User: The target is a sensor histidine kinase from Rhizobium: MSADLKDLLQQAAGETWSDRISCNGPIVHLGPSKILGASMIFHELATNAVKYGALSKNDGTVRVTWALEEGLAGRTYVNCRWHEHNGPSVQPPQRKGYGTEMIEGTAAHLGGRVELSYAPEGLAATIRIPV

The starting minibinder is: SVDDLPDPRPLRELLRRNPGIRPSADDLLFFFDFYRRLGPPAERFDRAALERAIRRGDYRRQIDLLFDVVDAALRVMRREARRERRRLGLR

The predicted pose of the binder on its target:
Amino acid sequence: MSADLKDLLQQAAGETWSDRISCNGPIVHLGPSKILGASMIFHELATNAVKYGALSKNDGTVRVTWALEEGLAGRTYVNCRWHEHNGPSVQPPQRKGYGTEMIEGTAAHLGGRVELSYAPEGLAATIRIPV
Amino acid sequence: SVDDLPDPRPLRELLRRNPGIRPSADDLLFFFDFYRRLGPPAERFDRAALERAIRRGDYRRQIDLLFDVVDAALRVMRREARRERRRLGLR
Repeated sequence: MSADLKDLLQQAAGETWSDRISCNGPIVHLGPSKILGASMIFHELATNAVKYGALSKNDGTVRVTWALEEGLAGRTYVNCRWHEHNGPSVQPPQRKGYGTEMIEGTAAHLGGRVELSYAPEGLAATIRIPV
Repeated sequence: SVDDLPDPRPLRELLRRNPGIRPSADDLLFFFDFYRRLGPPAERFDRAALERAIRRGDYRRQIDLLFDVVDAALRVMRREARRERRRLGLR
């Protein structure tokens, strides 16, 4: 059984935040072995956005876009990009918090990776996981 | 505010209602161990109970045990966020 990526993103955001998180990309179905991990990554990103990021401010937003990519050995990956806008100024943390460790460790656990960019205009995350 | 943190209950219900989306044993134990480190010291999170639920194929029990730990970790995160705001003089 598989799940739609957009639905997982919207579930992680919940009713409170879904209007401020835009989700755009092709229809992508994640296999059953990817659903829990992907949902936890999105939940943690949304949580961080509310606590410290764009969603901590009234006019802050998140834009999520994704595309399918072919990786090594012809394995298909989703490349998902999480971009925060109109939030407080962002600086790289001195130490990784538990949320960052979870996001990076979960992506690796799923056979992918996450890259985080702490630009002053907002956090950007690139999540690559096999589908 | 920190009281409006994203709610994990919809994911819990999705997994409980859809046995075909069964997380692997490795996934369950990975997330259990991760969130257990964040939970309050006084709460008991029985890893052996999760392992038994996995061996028995008890899906509902597996999800309930995992999300008990997740909920405890969220309570810790909310308390720490409130404490930090008080330390900074914020409301």

Reply: Every structure and outcome here is a computed prediction, with nothing measured in a lab.

User: What does P23G/F30M/F31I do to the binder?

Reply: This variant is predicted to bind far worse. On the binder's second helix, Phe31 lies against the target's Leu36, Gly37, Met40, Met102 and Thr106, whereas Ile31 reaches only Leu36 and Met40. Met30 keeps the partners of Phe30, while Gly23, in the preceding loop, loosens the contact with target Leu36. Losing the broad ring at 31 may matter, but no edit is isolated.

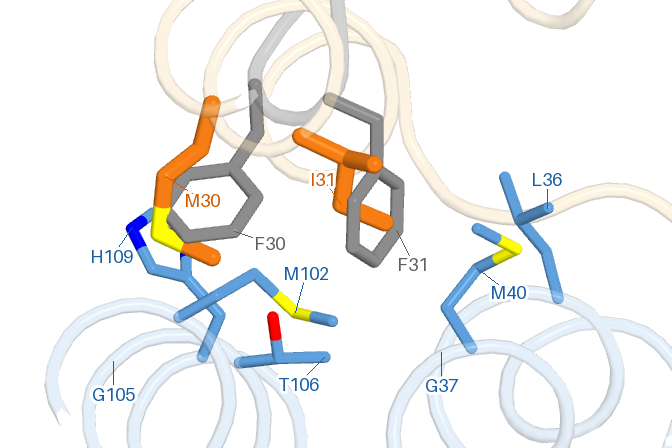
F31I and F30M near target Leu36, Met40 and His109, with old side chains gray, new ones orange and target residues blue. Here and below, any dashes link polar atoms that lie close in one sampled model; the discussion ignores those that don't recur across predictions.

User: What about L14Y, in the first helix?

Reply: It is predicted to impair binding. The binder's Leu14 only grazes the target's Leu8 and Gln11, and tyrosine does likewise while also brushing Ala3. The contacts don't explain the loss.

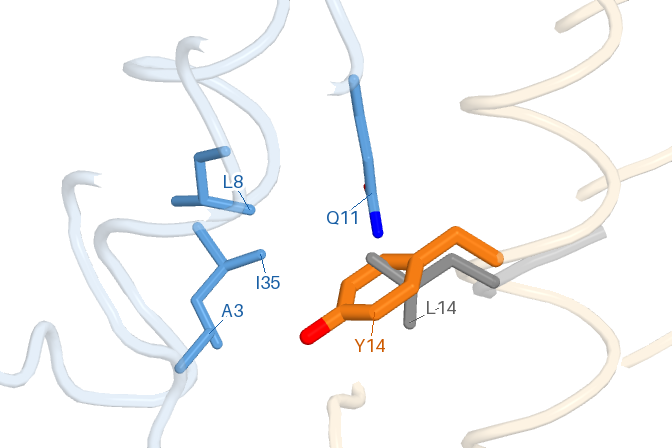
L14Y beside target Ala3, Leu8 and Gln11.

User: How does P6E fare?

Reply: The result is a predicted loss. Pro6, in the binder's opening loop, rests against the target's Ala46, Thr47 and Val50 and makes a backbone hydrogen bond to His43. Glutamate forms a salt bridge with target Lys51 but leaves Ala46 and Val50. The loop shifts, so binder Leu5 takes over the His43 bond and binder Asp4 loses target Trp17. An exposed salt bridge seems a poor trade for proline's snug fit.

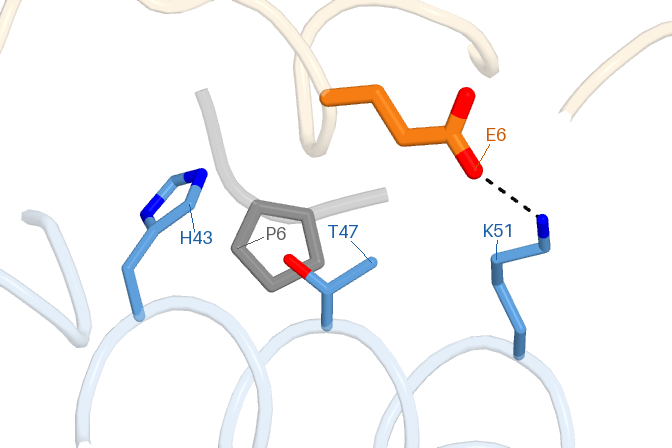
P6E with target His43, Thr47 and Lys51, the old binder overlaid on the new pose.

User: And L11M?

Reply: That variant is predicted to bind worse. Leu11, on the binder's first helix, sits against the target's Ser39. Methionine keeps this contact and adds target Met40, although binder Leu5 loses target Lys51. Perhaps compact, branched leucine fits better than a longer, flexible chain.

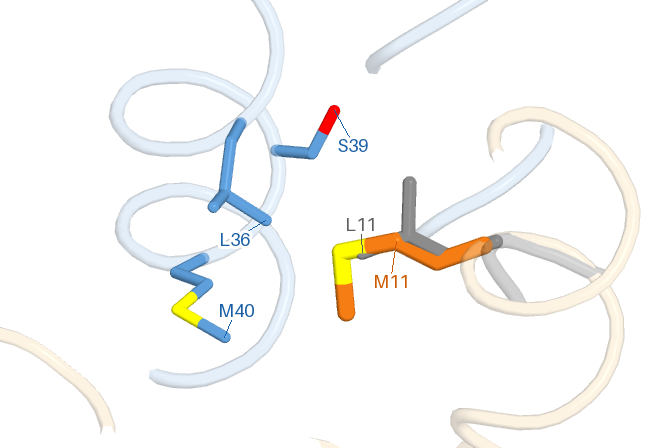
L11M next to target Leu36, Ser39 and Met40.

User: What happens with P8L?

Reply: It is predicted to improve binding. In the binder's opening loop, Pro8 just skims the target's His43, while leucine settles against both His43 and Met40. Covering that methionine and the histidine ring with a nonpolar side chain probably outweighs the contact lost between binder Leu66 and target Leu36. The P8L variant becomes the parent sequence.

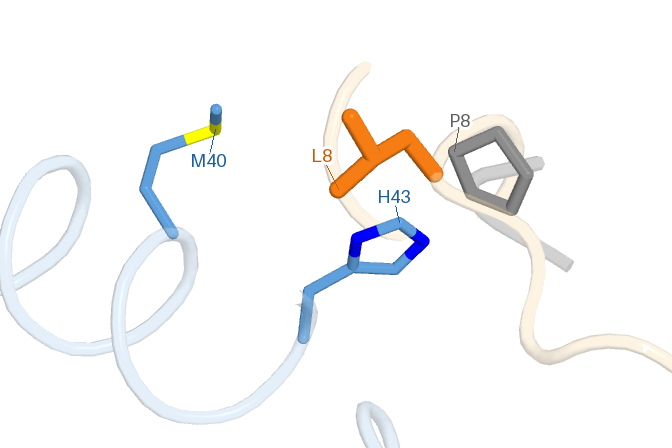
P8L beside target Met40 and His43.

User: What does D7Y do next door?

Reply: Predicted binding is diminished. The binder's Asp7 hardly meets the target's His43, whereas tyrosine contacts Gln11, Ala12 and His43 and hydrogen-bonds to that histidine, including its backbone. However, the backbone bonds from binder Asp4 to target Trp17 and from binder Pro6 to His43 disappear. The ring appears to win its contacts by unseating the loop.

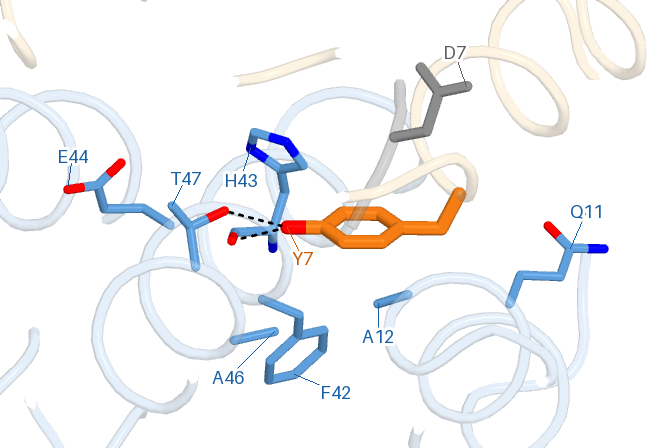
D7Y among target Gln11, Ala12 and His43.

User: How about D27Y, in the second helix?

Reply: This brings a large predicted loss. The binder's Asp27 hydrogen-bonds to the target's His109. Tyrosine gives up that bond, lies against target Leu36, Gly37, His109 and Leu110, and bonds to the Gly37 backbone instead. The site seems to prefer a short carboxylate paired with the histidine over a bulky ring.

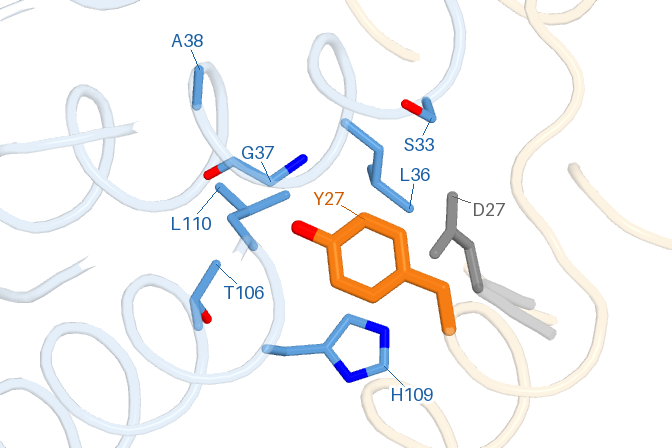
D27Y with target Leu36, Gly37, His109 and Leu110.

User: What comes of D7N/P23L/D27G?

Reply: The variant is predicted to bind much worse. The complex is too uncertain for its new contacts to be read. In the parent sequence, Asp7 brushes target His43, Pro23 meets target Leu36 and Asp27 bonds to target His109. Glycine cannot make that side-chain bond and tends to weaken helices, but the blame cannot be assigned to one edit.

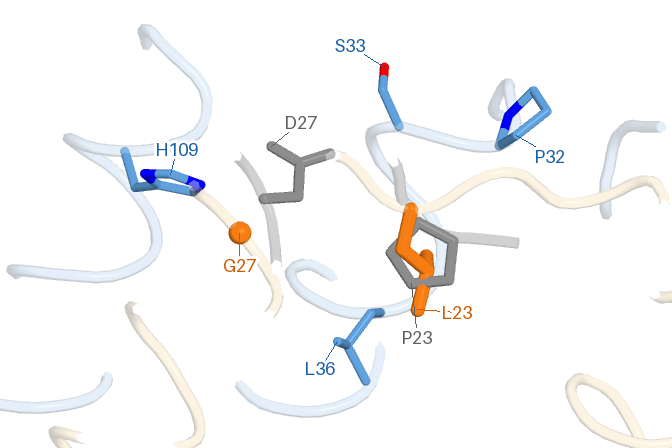
P23L and D27G near target Pro32, Leu36 and His109.

User: And F34M?

Reply: Predicted binding is about the same. Phe34, on the binder's second helix, leans on the target's Met102, and methionine does too, so this contact apparently needs no aromatic ring. The parent sequence keeps Phe34.

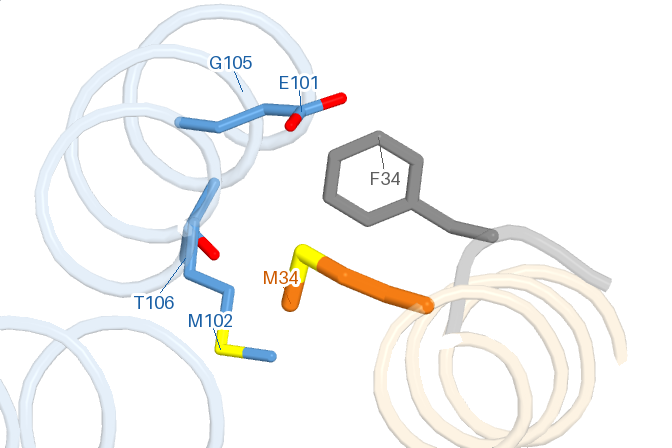
F34M beside target Glu101 and Met102.

User: What is the effect of P6M/R78N/R85A?

Reply: Together they are predicted to impair binding. Binder Met6 retains the backbone bond to target His43 but loses proline's contacts with Ala46, Thr47 and Val50, and binder Asp4 loses its bond to target Trp17. In the binder's fourth helix, position 78 has no lasting target contact either way, and Ala85 drops a faint one with target Tyr52. The resemblance to P6E points toward the proline, without isolating it.

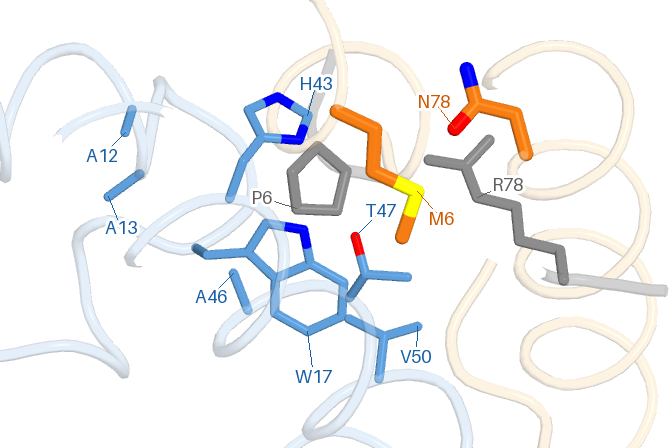
P6M and R78N, with target Trp17, His43, Ala46, Thr47 and Val50.

User: How does F34L compare with the parent sequence?

Reply: It is predicted to bind about equally well. Like phenylalanine and methionine, leucine at binder position 34 rests on the target's Met102, suggesting that several sizeable nonpolar side chains serve here. The edit is not kept.

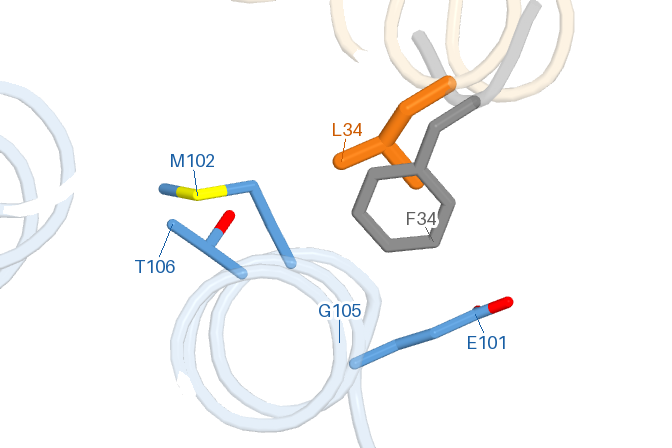
F34L next to target Met102 and Thr106.

User: What about L88Y?

Reply: It makes no real difference to predicted binding. Near the end of the binder's fourth helix, neither leucine nor tyrosine stays in contact with the target, which likely explains the indifference. Leu88 remains.

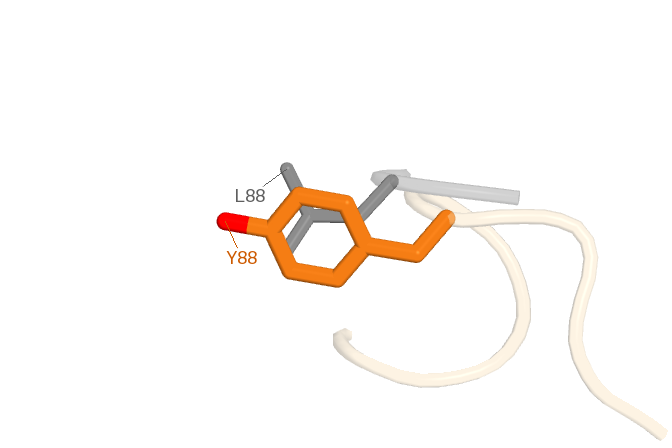
L88Y, with the old binder overlaid on the new pose and no target residue near enough to draw.

User: What does L11R do?

Reply: It is predicted to diminish binding sharply. The binder's Leu11 normally meets target Ser39, but with arginine the placement of the binder is unreliable, so no new contacts can be described. Taken with L11M, this suggests that the spot dislikes longer side chains, and a charge may add to the cost.

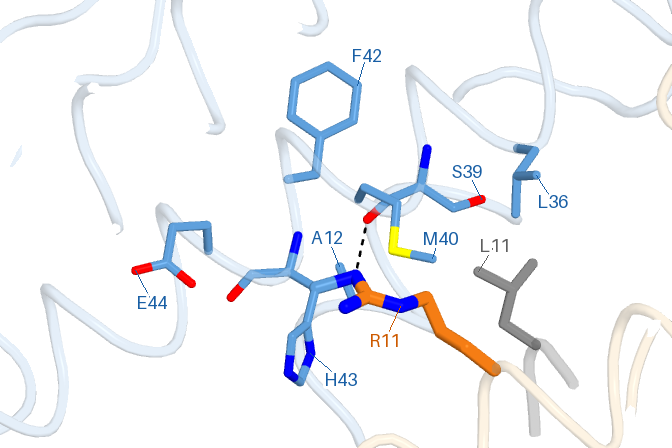
L11R near target Ser39, Met40 and His43.

User: And F31Q?

Reply: This is a predicted loss. In the current parent sequence, Phe31 spans the target's Leu36, Gly37, Thr106 and His109. Glutamine keeps Leu36 and hydrogen-bonds to Thr106 but leaves the others. Glycine's lack of a side chain exposes a flat patch of helix, which a ring probably covers better than a slim polar group.

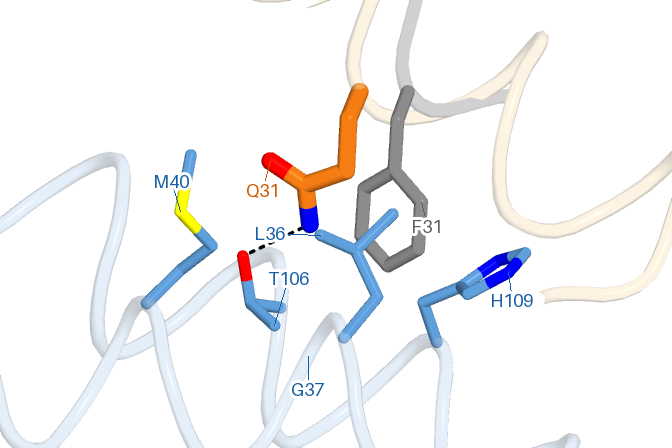
F31Q with target Leu36, Gly37, Thr106 and His109.

User: How does D26L turn out?

Reply: The variant is predicted to bind far worse. On the binder's second helix, aspartate and leucine alike only graze the target's His109, so the contacts don't account for it. Aspartate near the start of a helix can stabilize it, which is one possible reason.

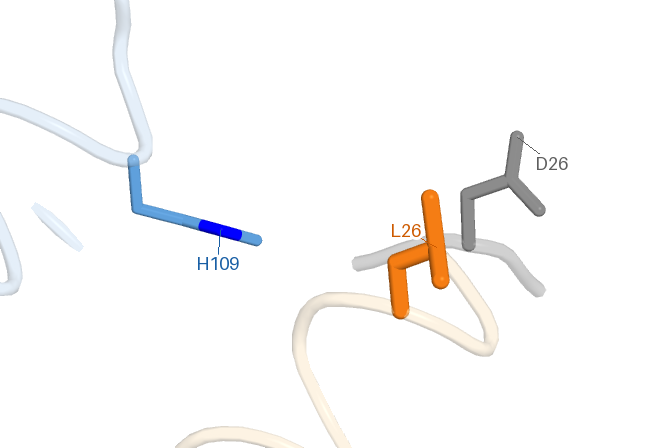
D26L beside target His109.

User: What happens with R22G?

Reply: Predicted binding is essentially unchanged. This binder loop position only brushes the target's Pro32, with or without a side chain, so the arginine seems to contribute little. The parent sequence stays as it is.

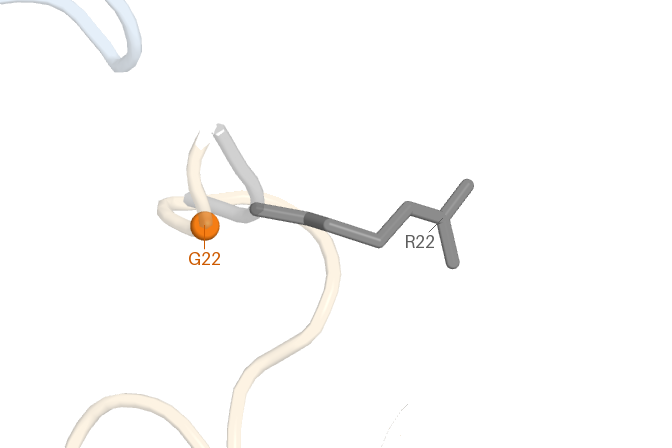
R22G, with no target residue close enough to be shown.

User: What about P23Q/F34R/M77R?

Reply: The combination is predicted to boost binding. Binder Gln23 keeps proline's contact with target Leu36 and adds a hydrogen bond to the Pro32 backbone. Binder Arg34 still lies along target Met102 and now bonds to the Glu101 backbone. On the fourth helix, Arg77 trades methionine's contact with target Tyr98 for a salt bridge with Glu44, though it comes near the like-charged Lys51. Long side chains with polar tips plausibly suit these spots, but no single edit can take the credit. All three enter the parent sequence.

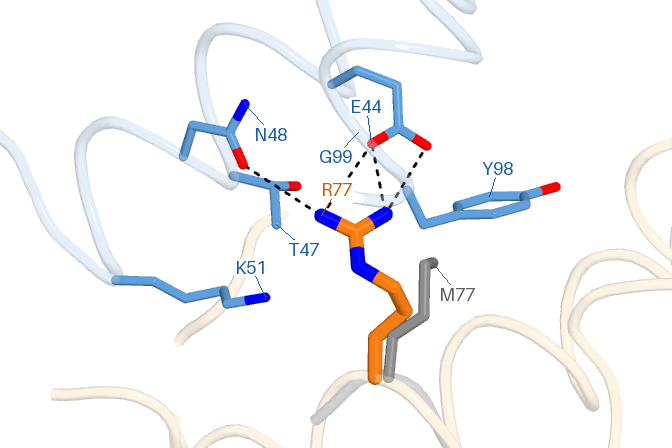
M77R with target Glu44, Lys51 and Tyr98, the old binder overlaid on the new pose.

User: What does D4Y/R34V/Y35V do?

Reply: The outcome is a large predicted loss. Binder Tyr4 keeps the backbone bond to target Trp17, but rests against Thr16 instead. Binder Val34 still meets target Met102, without the bond to Glu101. Binder Tyr35 covers target Met40 and Met102 and hydrogen-bonds to Glu44, whereas valine merely skims Met40, and binder Leu8 loses Met40 too. Uncovering these methionines may be costly, and valine is a poor helix former, though the edits' effects cannot be separated.

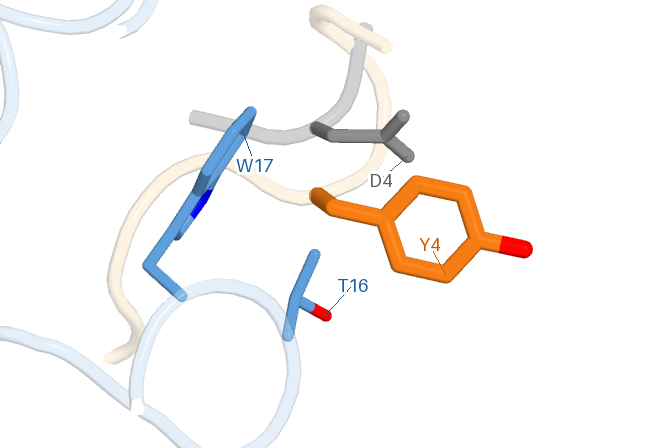
D4Y beside target Thr16 and Trp17.

User: And A81F?

Reply: It is predicted to bind better. Ala81, on the binder's fourth helix, contacts only the target's Lys51, while phenylalanine reaches Tyr52 as well. A ring can lie against both the lysine's hydrocarbon stem and the tyrosine, which probably outweighs binder Leu5 losing target Thr47 and binder Pro6 losing target Trp17. The edit joins the parent sequence.

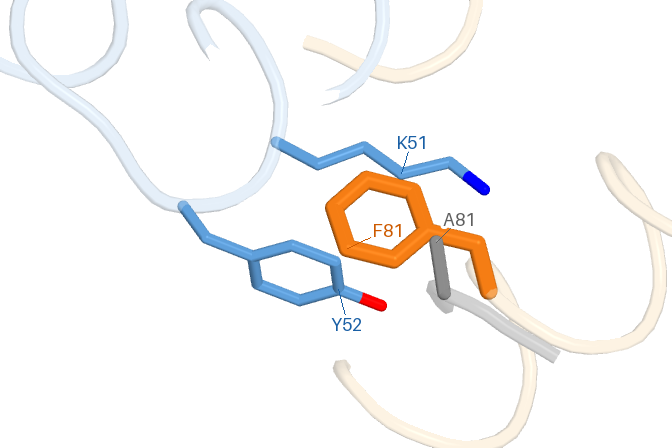
A81F against target Lys51 and Tyr52.

User: Which design is best overall?

Reply: The one carrying P8L/P23Q/F34R/M77R/A81F, which has a confidently modelled interface and is predicted to bind far better than the starting design.

Its sequence is: SVDDLPDLRPLRELLRRNPGIRQSADDLLFFFDRYRRLGPPAERFDRAALERAIRRGDYRRQIDLLFDVVDAALRVRRREFRRERRRLGLR

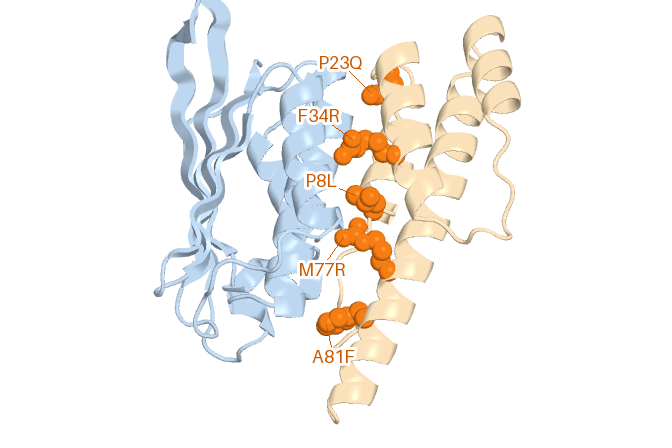
The whole final complex, with the target pale blue, the binder pale orange and side chains that differ from the start as orange spheres.

User: What does this target want from a binder?

Reply: The predictions favor nonpolar cover along the target helix running from Pro32 to Tyr52. On the binder, that means leucine at 8 against target Met40 and His43, compact leucine at 11 against Ser39, and phenylalanine at 81 against Lys51 and Tyr52. Binder Phe31 covers the patch around target Leu36 and Gly37, and binder Tyr35 bridges target Met40 and Met102, although Tyr35 is never changed alone.

They also favor an undisturbed opening loop, with binder Pro6 against target Ala46, Thr47 and Val50, and with backbone bonds to target Trp17 and His43. Aspartate is preferred at binder positions 26 and 27, the latter bonded to target His109. As a group, binder Gln23, Arg34 and Arg77 are favored, reaching the target's Pro32 backbone, Glu101 backbone and Glu44 side chain.

Binder positions 22 and 88 tolerate the edits tried, and 34 accepts several sizeable side chains. The predictions argue against tyrosine at 7, 14 or 27, longer side chains at 11, and giving up Pro6, the ring at 31 or either of those aspartates. New contacts tend not to pay when they displace the ones already seating the binder.